# Substitutions in a minibinder for a polyketide cyclase / dehydrase

The target is an Actinomycetes protein of the polyketide cyclase / dehydrase and lipid transport family.

Target sequence: MAHVDVSQEIGANQEDTWKVFSDLNSFEKWLTIHDKWYGEPPTDLTVGSTFTEQATIMGMSNKIDWVVEEFNAPSNMKISGKGLAGAQITFDLSVDPVSDTTSTASIVADFTGQMVVGAIGAAIERASDKECKASLEKLNELVS

Starting binder: LTKAEVRAKDAEIKRDYRRAMANYRRLSKSSDPAFREYAQFMKPHIIKQNAERIAEWKAELARQ

In silico complex, binder last:
């Protein structure tokens, strides 16, 4: 199992941060693991929405089939996905209000699967922590 | 489907597989044994996914 829980202050309020954070078409601008969408991603998300992503984890491209599990605008979106080799992935993207001009963006990610154990699991966790931190820095640059 | 759309899909499938195999080869030569083990574990799944993708695409074309 691998688990990531990272947060960063964002120089935009909750609503403005959320508009970008929850926009699948924006992922190419800030989410460092994101390679592309297969087809056109949906723009009006709800629980049960599906979309397919190519993402790079530990230098390996993965095709991930996502389903929206929670969608509570402007606060959080939780998605669950299945990758290669039976990997299971969850991402919970959340925004908490701080002030009229600032917010906190958070990414909580969980990875499970046959290969997500021992040294491989620890390496995935370290790599994903680094990618999520870098991604939140880029998000802040994009919306601030 | 137009001929251009068929060609675009064929090219996309080939590009995705070439990228996946290039990544596999790079990771299989990593100095970190965790990355080498990860690459070896993923290799058969990459090959299988590509074969399934080709088969489904050919089945779709045959239904045209």
């Amino acid at each position: 199992m691998a688990h990531v829980d990272v947060s960063q202050e964002i120089g935009a309020n909750q609503e403005d941060t959320w508009k970008v954070f929850s926009d699948l078409n924006s992922f190419e601008k800030w989410l460092t693991i994101h390679d592309k969408w297969y087809g056109e991603p949906p723009t009006d998300l709800t629980v049960g929405s599906t979309f397919t992503e190519q993402a790079t984890i530990m230098g390996m491209s993965n095709k991930i089939d996502w389903v929206v599990e929670e969608f509570n605008a402007p606060s959080n979106m939780k998605i669950s996905g299945k990758g290669l080799a039976g990997a299971q992935i969850t991402f919970d993207l959340s925004v908490d209000p701080v002030s009229d001009t600032t917010s906190t963006a958070s990414i909580v990610a969980d990875f499970t699967g046959q290969m997500v154990v021992g040294a491989i699991g620890a390496a995935i966790e370290r790599a994903s922590d680094k990618e999520c931190k870098a991604s939140l820095e880029k998000l802040n640059e994009l919306v601030s | 489907l137009t001929k251009a759309e068929v060609r675009a899909k064929d090219a996309e499938i080939k590009r995705d597989y070439r990228r996946a195999m290039a990544n596999y080869r790079r990771l299989s030569k990593s100095s970190d044994p965790a990355f080498r083990e990860y690459a070896q574990f993923m290799k058969p799944h990459i090959i299988k996914q590509n074969a399934e993708r080709i088969a489904e695409w050919k089945a779709e074309l045959a239904r045209q």

Every structure and binding change described here is a computational prediction, not an observation.

## Tyr24Met + His45Gly

Q: Does predicted binding survive Tyr24Met + His45Gly intact?

A: No, it weakens, and the starting design remains the baseline. The binder's Tyr24, in helix 1, grazes target Met60, while His45, in helix 2, rests against target Ala85. The variant cannot be placed reliably on the target. Glycine removes a side chain and tends to loosen helices, which may matter, but the two substitutions cannot be judged separately.

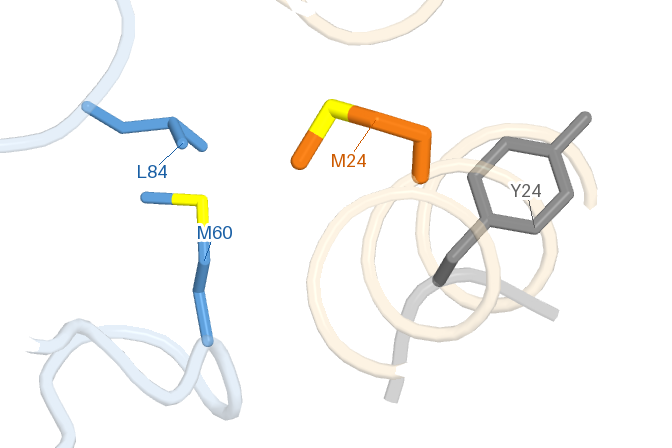
Tyr24Met beside target Met60 and Leu84, with the old side chain gray, the new one orange and target residues blue. In every panel, a dashed line is a polar contact in that particular model; a bond that most other predictions lack is treated as absent in the text.

## Ala34Lys

Q: How does Ala34Lys affect the binder's recognition of the target?

A: Predicted recognition suffers, so the baseline stands. Ala34, in binder helix 2, sits against Ala119 in a target helix. With lysine there, the model finds no convincing bound arrangement. Target Arg126 is nearby, so repulsion between positive charges is a plausible cause.

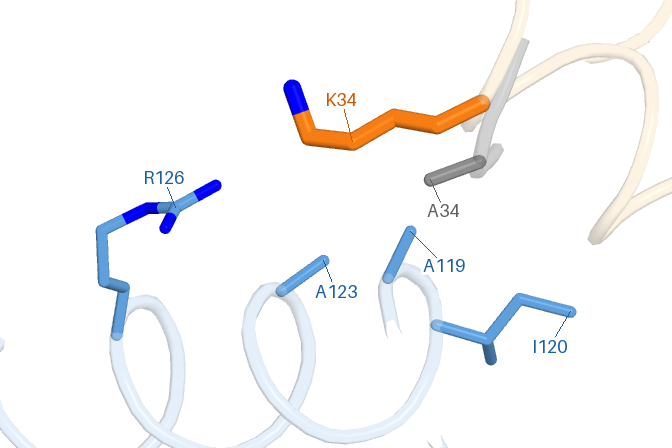
Ala34Lys with target Ala119, Ile120, Ala123 and Arg126.

## Ala34Gly

Q: Claim: Ala34Gly makes a better predicted binder than the baseline. Agree or disagree?

A: Disagree; it is about equal and is not kept. Alanine's contact with target Ala119 fades to a light brush along Ala119, Ile120 and Ala123. Elsewhere, binder Asp16 loses its salt bridge to target Lys36, Asn23 shifts its hydrogen bond from target Ser61 to the Gly59 backbone, and Arg26 releases that backbone. Alanine's methyl group seems dispensable.

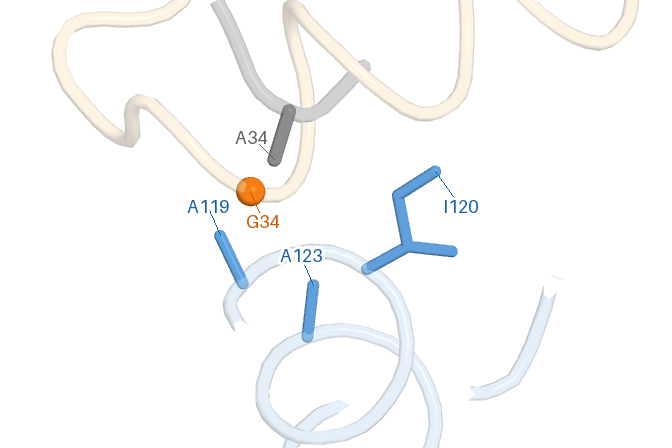
Ala34Gly with target Ala119, Ile120 and Ala123.

## Leu27Met

Q: Is Leu27Met harmful or helpful to predicted binding?

A: Neither, apparently, and leucine stays. From binder helix 1, Leu27 lies against target Gly59 and Met60. The longer methionine keeps both contacts and also reaches Met58. Either nonpolar side chain seems to suit this methionine-rich surface.

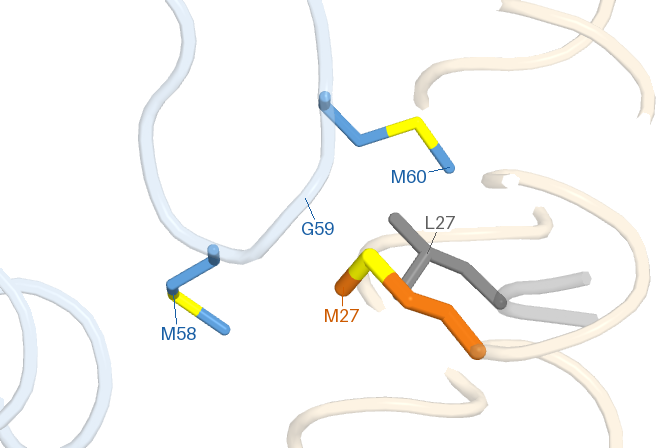
Leu27Met with target Met58, Gly59 and Met60.

## Leu27Met + Ala39Arg

Q: Does modelled binding come through Leu27Met + Ala39Arg intact?

A: No, it weakens, and the pair is dropped. Ala39, in binder helix 2, only skims target Met60, and the variant's placement is uncertain. Since Leu27Met alone is neutral, suspicion falls on arginine, perhaps too long and too charged for this nonpolar neighbourhood.

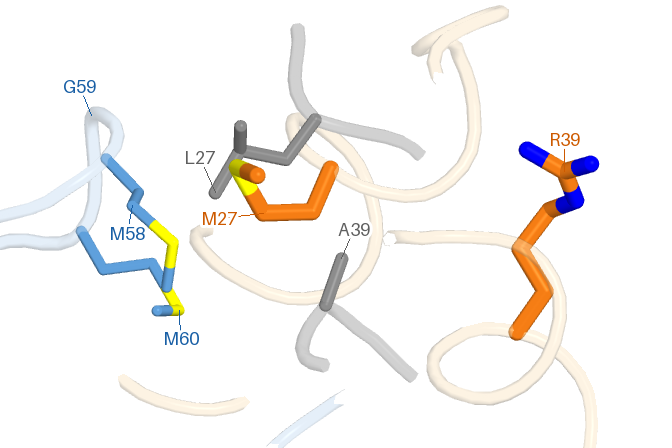
Leu27Met + Ala39Arg with target Met58, Gly59 and Met60.

## Ala20Val + Met42Arg

Q: What does Ala20Val + Met42Arg do to recognition?

A: Recognition is predicted to suffer, leaving the baseline unchanged. Ala20, in binder helix 1, has no lasting contact with the target, whereas Met42, in helix 2, nestles among target Met60, Leu84 and Met115. No dependable complex emerges for the variant. Burying a charge in that hydrophobic cluster is the likelier problem, though valine may contribute.

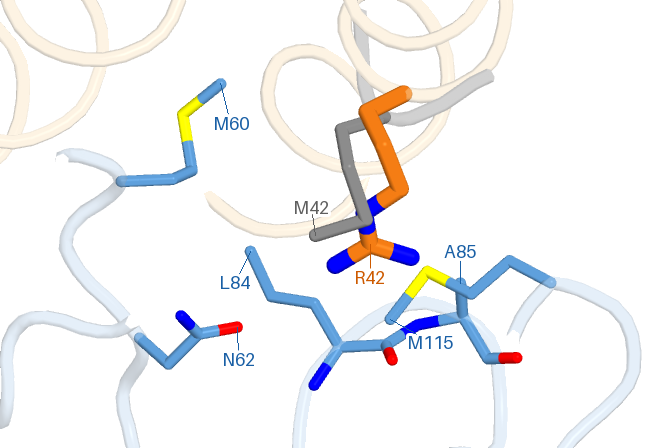
Met42Arg, overlaid on the earlier design's pose, with target Met60, Leu84, Ala85 and Met115.

## Arg26Lys

Q: Claim: the Arg26Lys variant is predicted to bind better than the baseline. Agree or disagree?

A: Disagree; it is about equal, and arginine stays. Arg26, in binder helix 1, donates a hydrogen bond to the backbone of Gly59 in a target loop. Lysine retains the charge but makes no consistent contact. That bond appears to be worth little, perhaps because water can replace it.

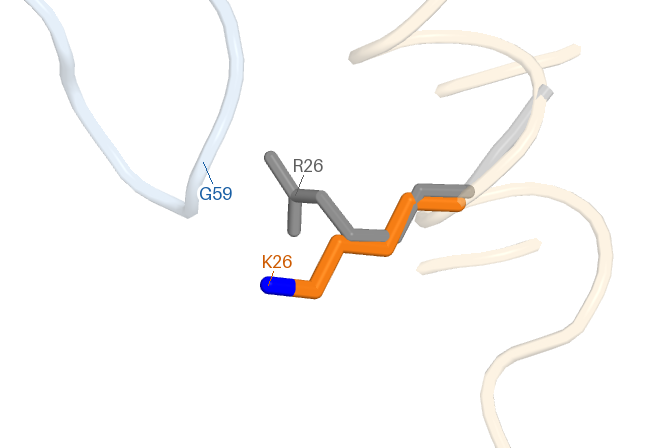
Arg26Lys with target Gly59.

## Tyr38Arg + Gln49Leu

Q: Does the model find Tyr38Arg + Gln49Leu harmful or helpful?

A: Harmful, apparently, so neither is kept. Both sit in binder helix 2. Tyr38 hydrogen-bonds to the target's Ile57 backbone amid Met58, Met60, Met115 and Ile120, while Gln49 leans on target Lys63 and Leu84. The variant has no well-defined position on the target. Arginine probably substitutes poorly for a ring in such hydrophobic surroundings, but leucine's share is unknown.

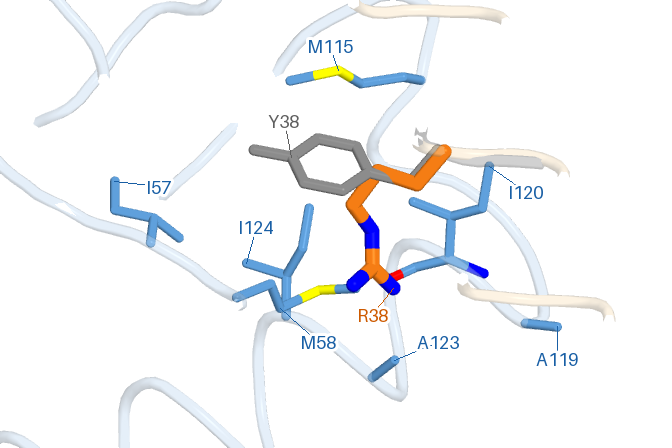
Tyr38Arg, overlaid on the earlier design's pose, with target Ile57, Met58, Met115 and Ile120.

## Tyr24Ile

Q: Does computed binding survive Tyr24Ile intact?

A: Yes, intact, though with no gain, so tyrosine stays. Isoleucine turns the binder's glancing contact with target Met60 into a firmer one. That chemistry is sensible, yet the outcome suggests that position 24 carries little of the interface.

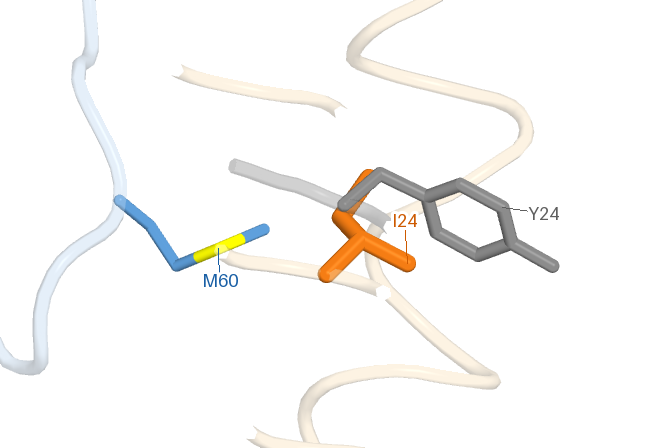
Tyr24Ile with target Met60.

## Tyr24Arg + Phe41Tyr

Q: How well does the binder recognise the target after Tyr24Arg + Phe41Tyr?

A: Predicted recognition looks essentially the same, and the baseline holds. Arg24 lies against target Met60, presumably using its hydrocarbon stem. In binder helix 2, Phe41 touches target Ala85, Gln114 and Met115, and tyrosine keeps all but Gln114. Both positions seem able to take a polar group.

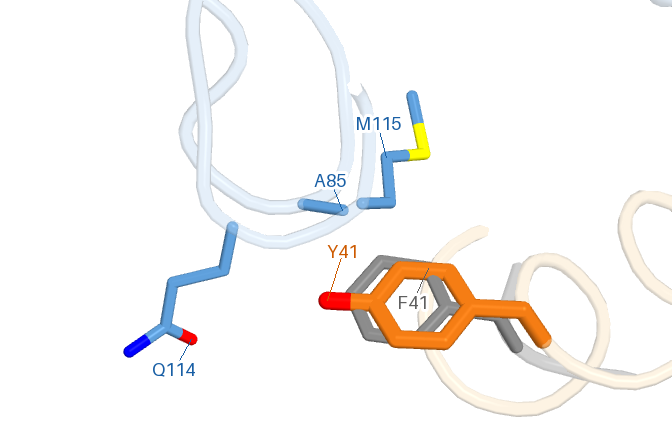
Phe41Tyr with target Ala85, Gln114 and Met115.

## Glu37Ile + His45Phe

Q: Claim: Glu37Ile + His45Phe beats the baseline in predicted binding. Agree or disagree?

A: Disagree; it is about equal and is set aside. Along binder helix 2, isoleucine meets target Ile120 just as glutamate does, and phenylalanine takes over histidine's contact with target Ala85. The more hydrophobic side chains find no new partners, which may be why they bring no benefit.

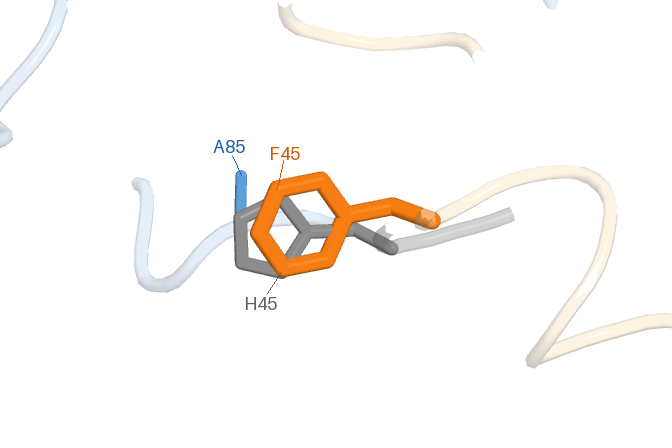
His45Phe with target Ala85.

## Arg19Glu + Phe41Leu

Q: Is Arg19Glu + Phe41Leu expected to be harmful or helpful?

A: Helpful, apparently, and this becomes the baseline. Arg19, in binder helix 1, brushes target Asp35, Gln54 and Ser61; glutamate has no regular partner. Leu41 keeps target Met115 but gives up Ala85 and Gln114. Meanwhile, binder His45 gains contact with target Leu84, and Asn23 loses its hydrogen bond to target Ser61. These contacts do not readily explain the gain, and neither substitution can claim it alone.

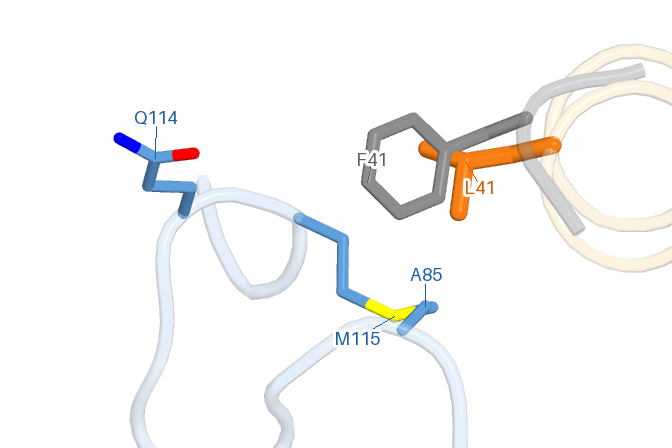
Phe41Leu with target Ala85, Gln114 and Met115.

## Tyr24Leu + Ala34Phe

Q: Is binding predicted to survive Tyr24Leu + Ala34Phe intact?

A: No, it weakens sharply, and the pair is discarded. In the baseline, binder Tyr24 touches target Met60 and Ala34 touches target Ala119; the variant cannot be docked with any certainty. Position 24 has tolerated isoleucine and arginine, so the stronger suspect is phenylalanine, whose rigid ring may crowd the target helix. Neither is tested alone, however.

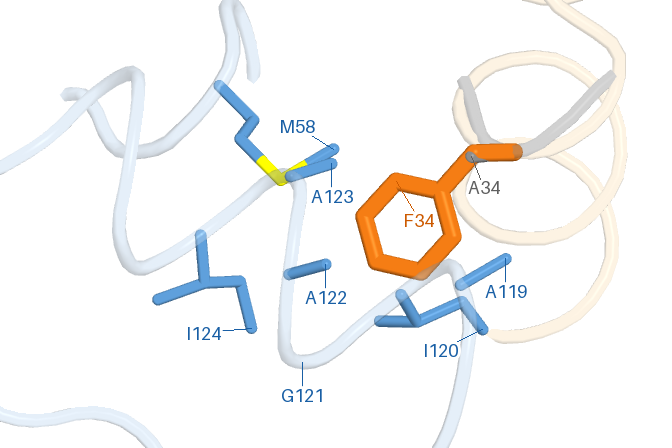
Ala34Phe, overlaid on the earlier design's pose, with target Met58, Ala119, Ile120 and Ala123.

## Gln49Asp

Q: What is the effect of Gln49Asp on recognition?

A: Predicted recognition improves, giving a new baseline. Binder Gln49 simply rests against Lys63 and Leu84 in the target's strands. Aspartate keeps Leu84 and forms a salt bridge with Lys63. This charge pairing probably outweighs the contacts lost between binder His45 and target Leu84, and between binder Ile46 and target Met60.

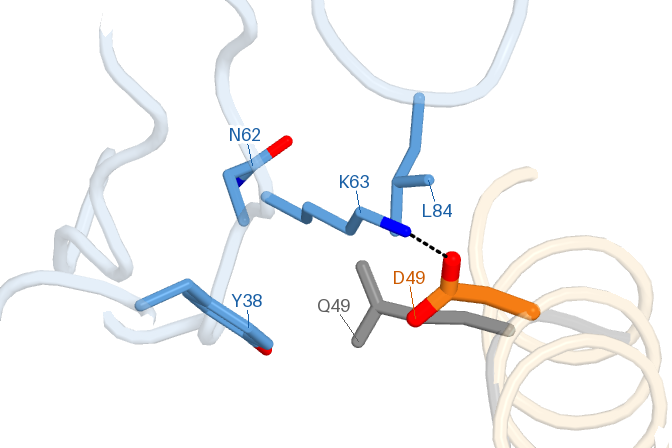
Gln49Asp with target Tyr38, Asn62, Lys63 and Leu84.

## Phe35Tyr

Q: Claim: the Phe35Tyr variant is a better modelled binder than the baseline. Agree or disagree?

A: Agree, it is predicted to bind better and is carried forward. In binder helix 2, either ring lies against target Met58. The added hydroxyl finds no target partner, and binder Tyr38 loses a hydrogen bond that it makes to target Asn62 in the baseline. The contacts leave this gain unexplained.

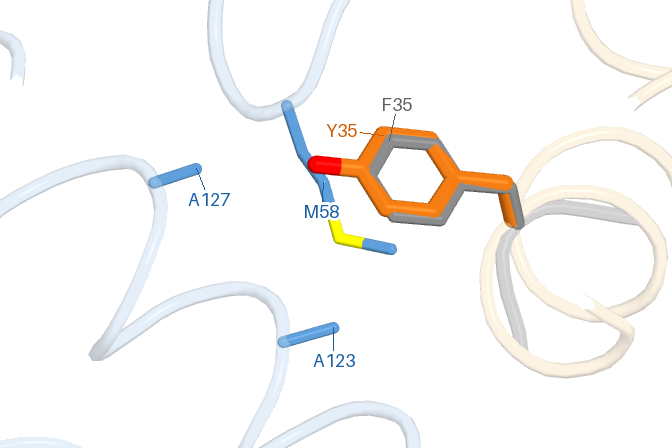
Phe35Tyr with target Met58, Ala123 and Ala127.

## Lys9Gly + Ala20Arg

Q: For predicted binding, is Lys9Gly + Ala20Arg harmful or helpful?

A: Helpful, apparently, and both join the baseline. Position 9, in binder helix 1, makes no lasting target contact before or after. Ala20 just reaches target Ser61, but arginine lies along it and hydrogen-bonds to its backbone, as well as to the target's Tyr38 and Gln54. This polar network is the likely source of the gain, although the candidate does not isolate it.

Nearby, binder Asn23 switches its hydrogen bond to the Ser61 backbone, Arg26 bonds to the Gly59 backbone, and Met42 gains contact with Met60. Binder Tyr24 and Leu27 slip away from target Met60 and Gly59, respectively.

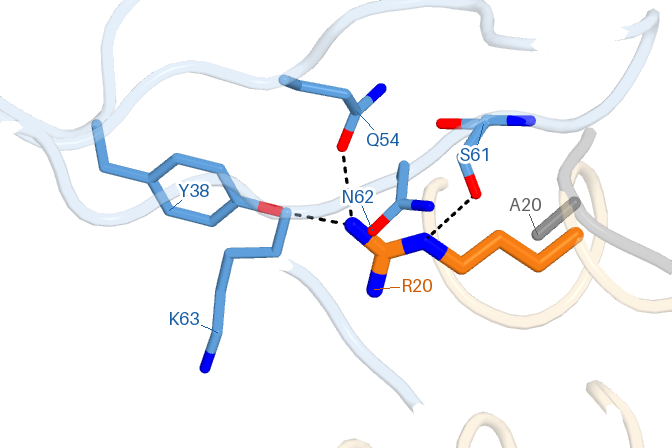
Ala20Arg with target Tyr38, Gln54 and Ser61.

## Ala34Glu + Asp49Glu

Q: Does predicted binding remain intact with Ala34Glu + Asp49Glu?

A: Yes, and it improves, so this candidate becomes the baseline. Binder Glu34 keeps the contact with target Ala119 and adds a salt bridge to Arg126. Glu49 still touches target Leu84 but loses aspartate's bridge to Lys63. A benefit from negative charge at 34 would fit lysine's poor showing there, though credit belongs to the pair.

Elsewhere, binder Glu12 and Asp16 settle against the target's Tyr38, with Asp16 forming a hydrogen bond. Glu12 loses a salt bridge to target Lys36, while the binder's own Tyr38 and Leu41 lose touch with target Ile120 and Met115, respectively.

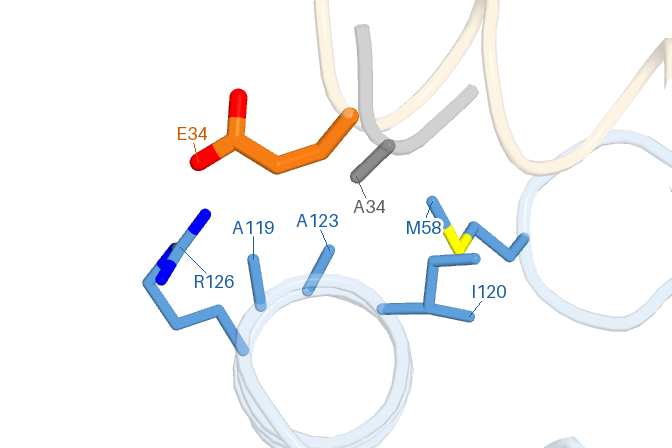
Ala34Glu with target Ala119, Ile120, Ala123 and Arg126.

## Tyr38Leu

Q: How does Tyr38Leu change recognition of the target?

A: Predicted recognition suffers badly, and tyrosine stays. Binder Tyr38 sits among target Met58, Met60 and Met115 and hydrogen-bonds to the Ile57 backbone. With leucine, the model cannot settle on a complex. Hydrophobicity alone seems insufficient: the site probably needs the ring's shape, its hydroxyl or both, which also fits the earlier arginine result.

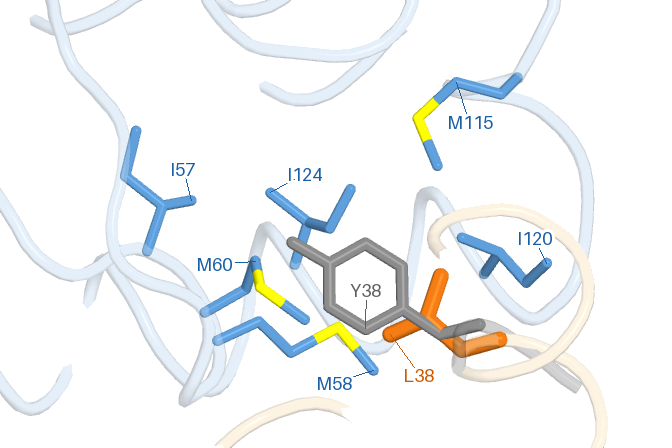
Tyr38Leu, overlaid on the earlier design's pose, with target Ile57, Met58, Met60 and Met115.

## The resulting design

The best design carries Lys9Gly + Arg19Glu + Ala20Arg + Ala34Glu + Phe35Tyr + Phe41Leu + Gln49Glu. It is predicted to bind far better than the start, and its interface is modelled with confidence.

Final binder: LTKAEVRAGDAEIKRDYRERMANYRRLSKSSDPEYREYAQLMKPHIIKENAERIAEWKAELARQ

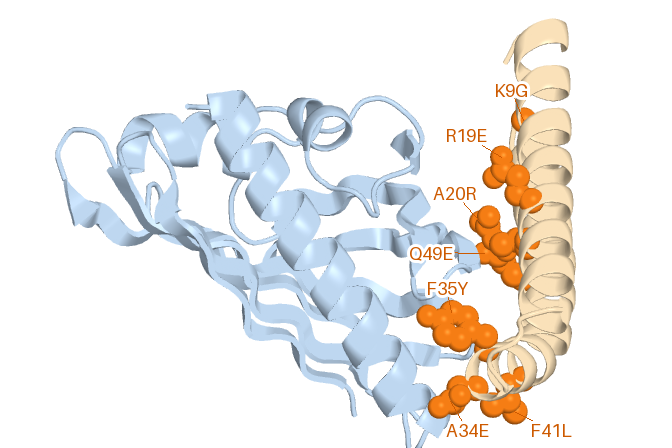
The whole final complex, with the target pale blue, the binder pale orange and side chains that differ from the start as orange spheres.

## What the target wants from a binder

The predictions favor a largely hydrophobic centre against target Met58, Met60, Leu84 and Met115. Binder Tyr38 has the clearest support, combining a ring with a hydrogen bond to the target backbone. Met42 appears to be its main nonpolar companion. Tyrosine is preferred to phenylalanine at 35, leucine or methionine serves at 27, and the best design has leucine at 41.

Around that centre, the predictions favor complementary polar groups. Binder Arg20 and Asn23 hydrogen-bond to the target strands at Gln54 and Ser61, Asp16 pairs with Lys36, and Glu34 pairs with Arg126. Aspartate helps at 49 beside target Lys63, although the best design has glutamate there without the bridge. The evidence for Arg20 and Glu34 comes from paired substitutions.

The predictions argue against replacing binder Tyr38 and against lysine at 34. Less certainly, they disfavor a bulky ring at 34, arginine at 39 or 42, and glycine at 45. The extra nonpolar contact or character tried at 24, 27, 37 and 45 brings no predicted gain.